# Nanobody surfaces on an Actinomycetota ribonuclease

This site asks one binder to satisfy three kinds of chemistry at once: a greasy, aromatic patch, an acidic stretch of helix beside it, and an edge of histidines and prolines. The target is a ribonuclease from Actinomycetota, shown as a sequence that may be only one domain of it; the binder is a nanobody. Structures and binding changes alike are a computational model's predictions, and nothing here was observed in an experiment.

Target sequence: MSAVAPTLALERRLLRECEIVISLDEVGRGALAGPVAVGAAVMDAAGARRRVPEGLRDSKLVTEKRRPDVAARATAWVQASSVGWASAAEVDQVGIMRALGLAASRAVQSVLDQGVAADGALVLLDGNHDYLSAVHPTPLTVRPVIKADRDCASVSAASVIAKVARDTYMAELHDGHPAYQWNRNKGYASLEHRDAIRVLGLSPHHRASWAIADAPTLF

Starting nanobody: QVQLVETGGGLVQAGGSLRLSCVASGGSISNFYVGWFRQAPGKERDFVAGIDSSGRYTYYQDSVKGRFTISRDNAKNTVYLQMNSLKPEDTAVYYCKALQEIGATFPGIYSVWGRGTLVTVSS

The predicted pose of the binder on its target:
């Protein structure tokens, strides 16, 4: 009894006290190259009565071949969705925590721009740190929840939507920089990625302040 | 839709110089990261040089540092690659690629490649 499918138990409870849950999850925080991304998924009471899509789980547990299909089902299931981004250059300029805040704020603003009302909204954010409130220009009610991407179906939806989007962007970067193999490693450390950095140096898409600190241990 | 056309390729003797241009049409590349890449026969496409939208940050493959200079003129919707001290190993088809930069307003993932221009460096 190891794999736990996400449920809507927390979302349904929160929706008795608010009109909309905006669920957030990040991807790319630990990568050596590429942006960070934050997915947003909007859930209202009507949506919370719908069956959770088959195969929805923590995006890291969904196989790469299945992720696009699961993300498409998650997108159709939620009332609105978005992905907010911060570039590798922004990570270098403001640091990882503020860059996550920028990405999260951009994701939230995008769903609000789609017509989701900010009044009565509660942000359900994966993790133990509210990196959104300090960056977003208006007050929000934010609830950080540890392992929400595993346990909460709306957060799992945000997770897989962001993962597919970021992986797609890394494939775009890979087409121009094939030696770093970003189509496989998604910008994270690997033997092949570190080898390419040692031979070719950093690309413009590397987090230059990080790559120096993370010098390859095998070379 | 943005379209990129590379010009300035040709035959040059070793030690010579060429200036490549990547001219964009059908839309502005002022908010795009632009890179020059090259592909020699039988080889993978390699990064050569890149420039951010502001023109402030430039990046170079180690093998071309000090010999090649990337620059941009956003008013002309054009990115340049000045290639000096050319060597036979610089022989390749040169491509530019524009990738829309991530920022506060990012309409989505979008990129485009040029059609390429041949550079041949003879000994």

Residues are numbered sequentially along each chain, not by an antibody scheme.

## The site and the starting contacts

On the target, W85 and Y169 formed the aromatic patch, with P35, S87, A165 and T168 around them. E172 and D175 supplied negative charge, and H177, P204 and H205 lined the far edge. In the starting nanobody, CDR3 did most of the work. L99, I102, F106 and I109 covered the patch, while K97 formed a salt bridge with E172 and S111 hydrogen-bonded to it. Y33 in CDR1 packed against H205, and Y59 in CDR2 against P204.

## The CDR3 tip and the CDR1/CDR2 edge

The first candidate carried G103R + A104V, and the pair was computed to be strongly unfavorable. In the starting design, G103 and A104 in CDR3 made only marginal contact with the target's R106. With both mutations the model found no pose it trusted. Arginine would bring positive charge towards an already positive R106, a possible cause, but the two changes were not separated. The reference stayed as it was.

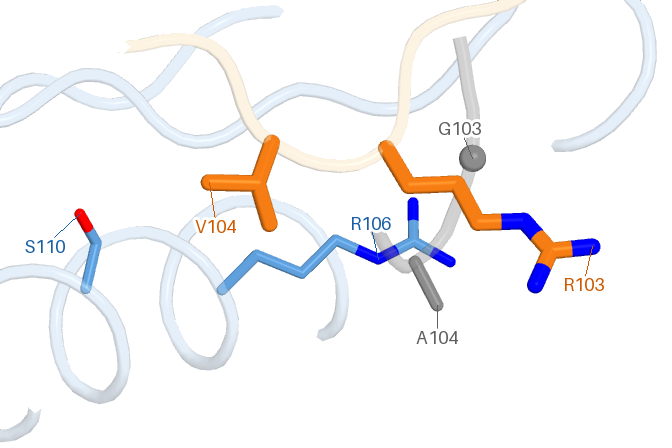
G103R and A104V laid onto the starting pose, near target residues R106 and S110; old side chains gray, new ones orange, target blue. The close-ups each come from a single predicted structure, whose polar contacts are dashed; the description keeps to bonds found in a majority of the models.

Next came Y33L + Y59E, computed to be favorable against the starting design. L33 kept the packing against H205 that Y33 had made. E59 exchanged the tyrosine's contact with P204 for a hydrogen bond to H177 and packing on it, and the neighboring Y57 now touched H177 and S203. An acid is a natural partner for histidine, which may have helped, though the pair cannot be split. Both mutations entered the reference.

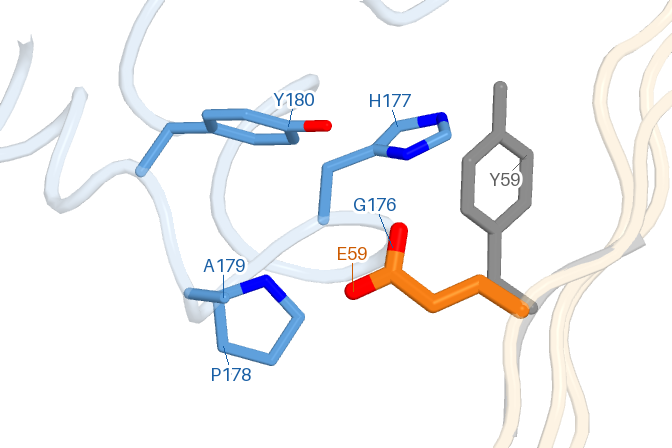
Y59E, with the old binder laid onto the new pose, near target residues G176, H177, P178, A179 and Y180.

## CDR3 over the tryptophan patch

A104Y + F106K was computed to be strongly unfavorable. F106 had packed on W85 and Y169, while A104 only grazed R106; the altered pair gave no reliable pose. Replacing an aromatic ring with a charged lysine probably suits this greasy patch poorly, but A104Y may share the blame. Neither change was kept.

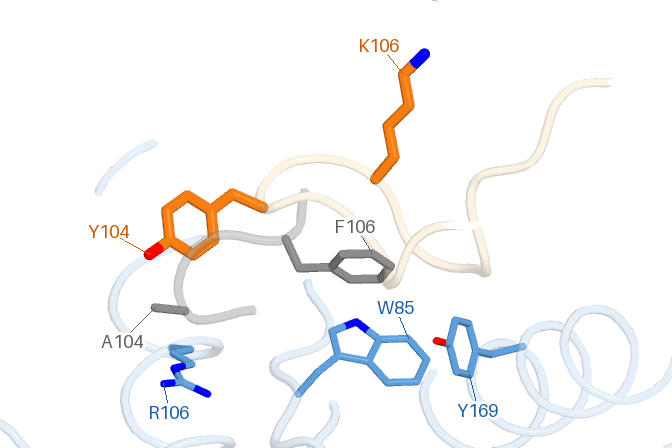
A104Y and F106K laid onto the earlier pose, near target residues W85, R106 and Y169.

I102L, a single mutation in CDR3, was also computed to be strongly unfavorable. I102 had packed on P35, W85, S87 and Y169. Leucine kept all of these except S87, and nearby I109 lost its contact with W85. The two side chains are equally greasy but branch differently, so shape is the likelier issue. The reference kept I102.

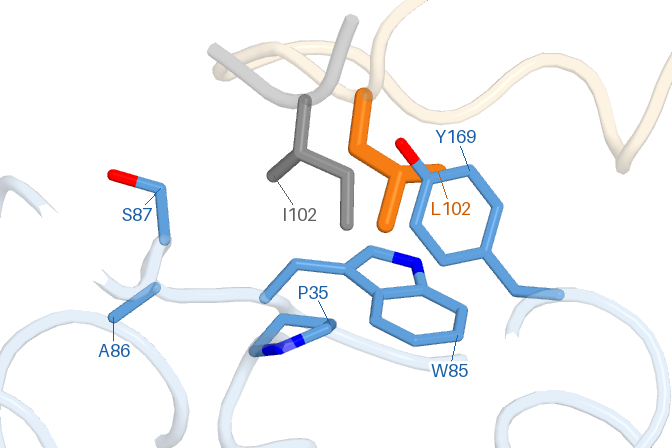
I102L, near target residues P35, W85, A86, S87 and Y169.

## CDR2 beside the histidine edge

Y57H was computed to be favorable. In the reference, Y57 packed on H177, S203 and P204; H57 held no steady contact with the target. The gains appeared in CDR3 instead, where the backbones of Q100 and I102 each hydrogen-bonded to Y169 and I109 reached A165. Perhaps the smaller, more polar ring let CDR3 settle better. H57 joined L33 and E59 in the reference.

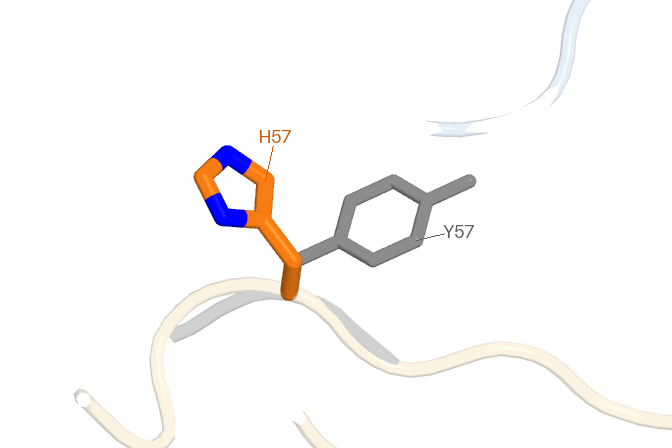
Y57H, with the old binder laid onto the new pose; no target residue lies close enough to be drawn.

E59Y restored the original tyrosine at 59 in this new setting, and was computed to be strongly unfavorable. The hydrogen bond and packing that E59 made with H177 disappeared, and the model could not place the complex with confidence. Tyrosine is bulkier and lacks the acid's charge, either of which might matter here. E59 remained.

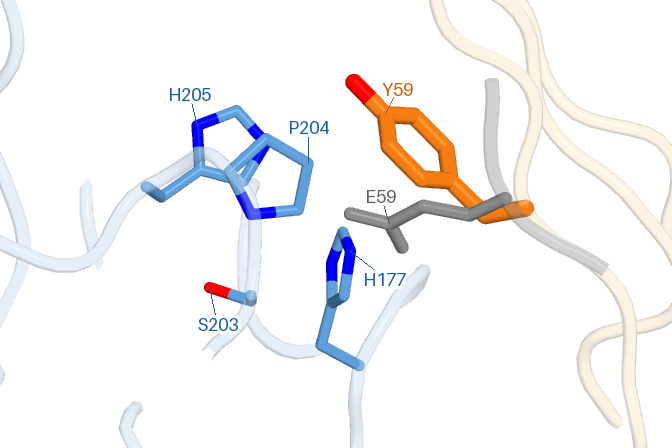
E59Y, near target residues H177, S203, P204 and H205.

## The greasy row of CDR3

I102V + F106V was computed to be strongly unfavorable. V102 still packed on P35, W85 and Y169 but lost S87, and the backbone hydrogen bonds from Q100 and I102 to Y169 vanished. V106 barely reached W85, whereas F106 had covered both W85 and Y169. Two smaller side chains probably filled the patch less well, with no way to divide the cost between them. The reference was unchanged.

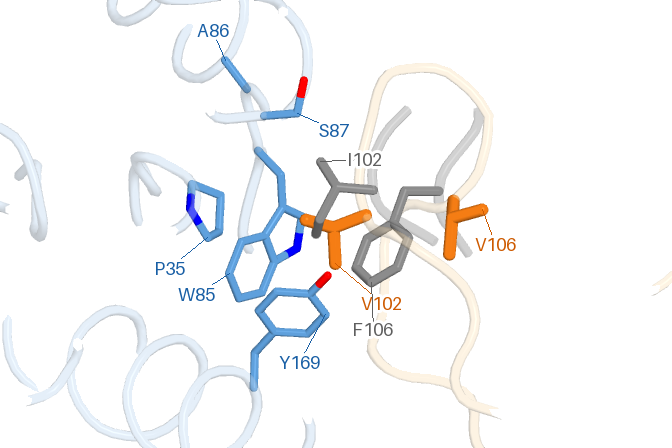
I102V and F106V, near target residues P35, W85, A86, S87 and Y169.

At the far end of the row, I109L was computed to be strongly unfavorable. I109 had packed on W85, A165, T168 and Y169; leucine kept only the last two, and both backbone hydrogen bonds to Y169 were lost. As size and greasiness are nearly the same, the different branching is a plausible cause. I109 stayed.

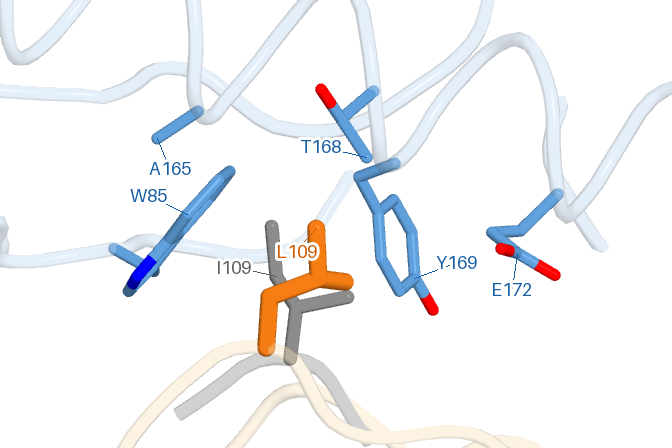
I109L, near target residues W85, A165, T168, Y169 and E172.

L99F + A104R was likewise computed to be strongly unfavorable. L99 had packed on Y169, E172 and L173, and A104 had only brushed R106. Neither new side chain could be placed reliably. The larger phenylalanine may not fit, and arginine again adds positive charge near R106; this candidate could not tell them apart. It was set aside.

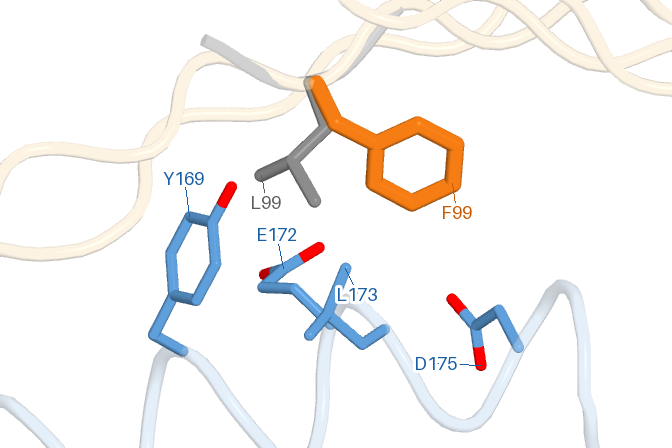
L99F with A104R, laid onto the earlier pose, near target residues Y169, E172, L173 and D175.

L99F alone separated them in part: it too was computed to be strongly unfavorable. The leucine's contacts with Y169, E172 and L173 again gave way to an untrustworthy pose. The phenylalanine was therefore enough to spoil the prediction, probably through its size, while the effect of A104R by itself stayed unknown. L99 was retained.

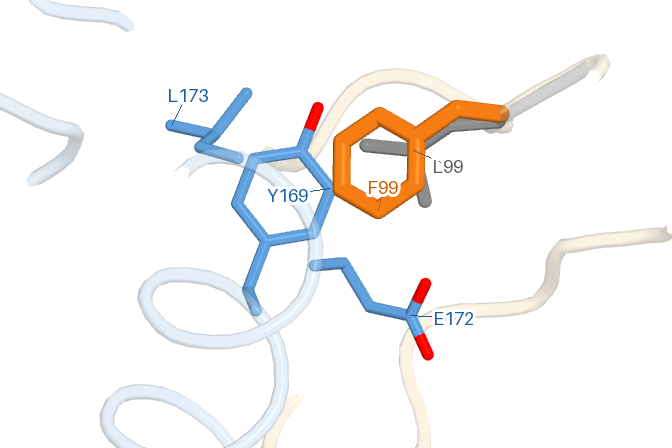
L99F laid onto the earlier pose, near target residues Y169, E172 and L173.

I109V was computed to be strongly unfavorable as well. Valine held on to W85, T168 and Y169 but lost A165, along with the backbone hydrogen bonds from Q100 and I102 to Y169. Being smaller than isoleucine, it probably left part of the surface uncovered. The reference kept I109.

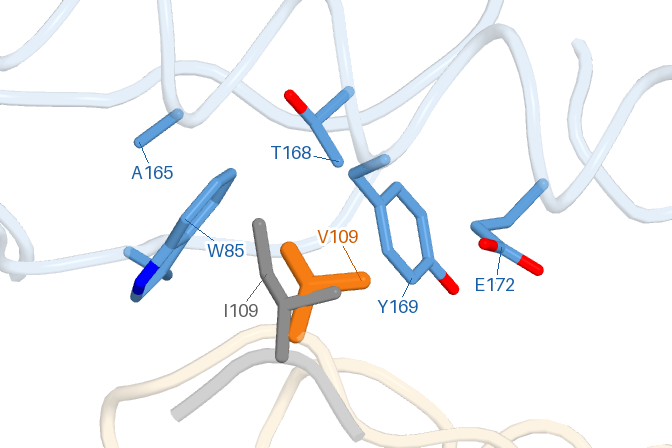
I109V, near target residues W85, A165, T168, Y169 and E172.

## Histidines and helix

L33E, in CDR1, was computed to be strongly favorable. L33 had only packed on H205; E33 hydrogen-bonded to both H177 and H205. An acid facing two histidines is a sensible match. The backbone hydrogen bonds to Y169 were lost here too, so their loss alone cannot account for the poor predictions at I109. E33 replaced L33 in the reference.

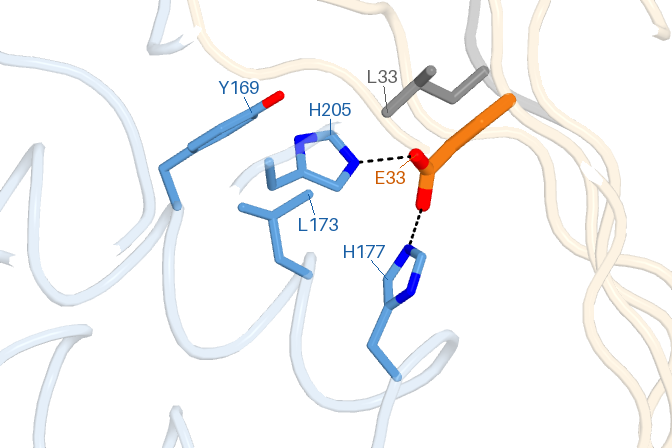
L33E, near target residues Y169, L173, H177 and H205.

E59T was computed to be neutral. E59 had hydrogen-bonded to H177, and T59 made no steady contact. With E33 already bonded to the same histidine, the second acid may have been largely redundant. The reference kept E59.

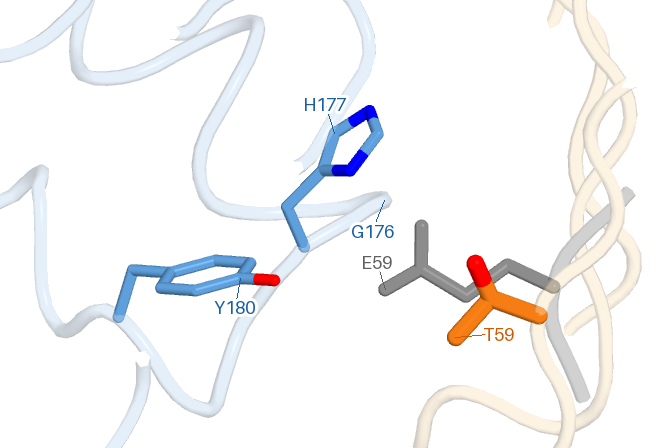
E59T, near target residues G176, H177 and Y180.

L99S was computed to be strongly unfavorable. Serine lost the packing on Y169, E172 and L173, and the whole pose shifted. K97 lost its bonds to E172 and D175, while E33, D52 and H57 picked up packing on H177, P204 and S203. A small polar side chain probably cannot replace leucine's greasy contact. L99 stayed.

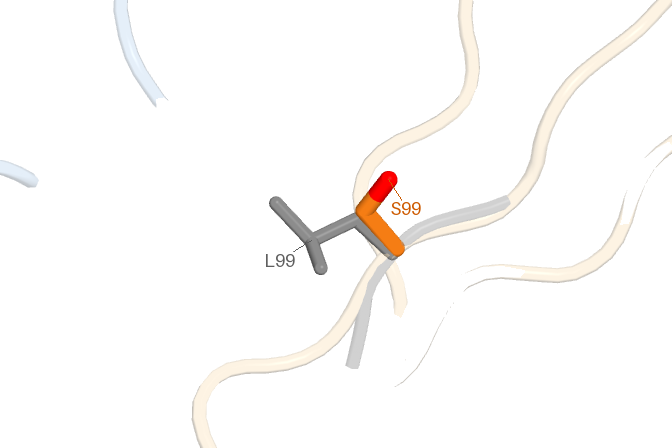
L99S, with the old binder laid onto the new pose; no target residue lies close enough to be drawn.

The overall best was therefore the reference carrying Y33E, Y57H and Y59E, computed to be strongly favorable against the starting design.

Final nanobody: QVQLVETGGGLVQAGGSLRLSCVASGGSISNFEVGWFRQAPGKERDFVAGIDSSGRHTEYQDSVKGRFTISRDNAKNTVYLQMNSLKPEDTAVYYCKALQEIGATFPGIYSVWGRGTLVTVSS

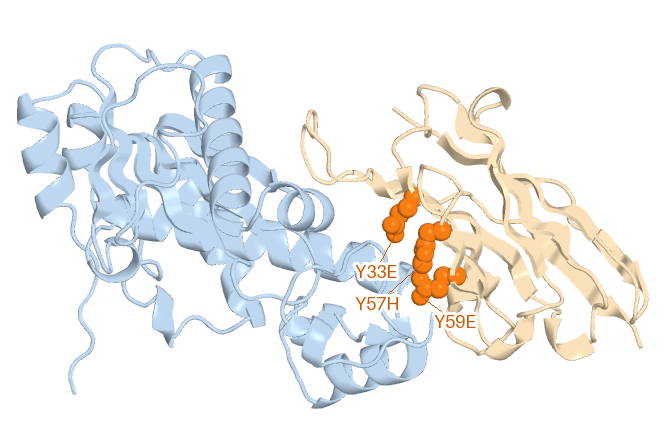
The whole final complex, target pale blue and binder pale orange, with the side chains that differ from the start as orange spheres.

## What this target wants from a binder

The predictions favor a greasy CDR3 closely shaped to the W85 and Y169 patch. Position 99 wants leucine: phenylalanine and serine both failed in the model. Position 109 wants isoleucine, since leucine and valine each lost contacts. Isoleucine is also favored at 102, firmly over leucine and less certainly over valine, which was tried only alongside F106V. An aromatic ring at 106 looks useful, but its replacements never came alone.

Next to the patch, K97 suits the acidic E172 and D175, and S111 adds a hydrogen bond to E172, though neither was varied. At the histidine edge, the clearest preference is an acid at 33, facing H177 and H205. Position 59 accepts glutamate or threonine, but tyrosine is best avoided once H57 is present. Histidine is favored over tyrosine at 57, for reasons the contacts only partly show. At 103 and 104, larger side chains appeared only in failing combinations, so caution is reasonable there, but no firm rule.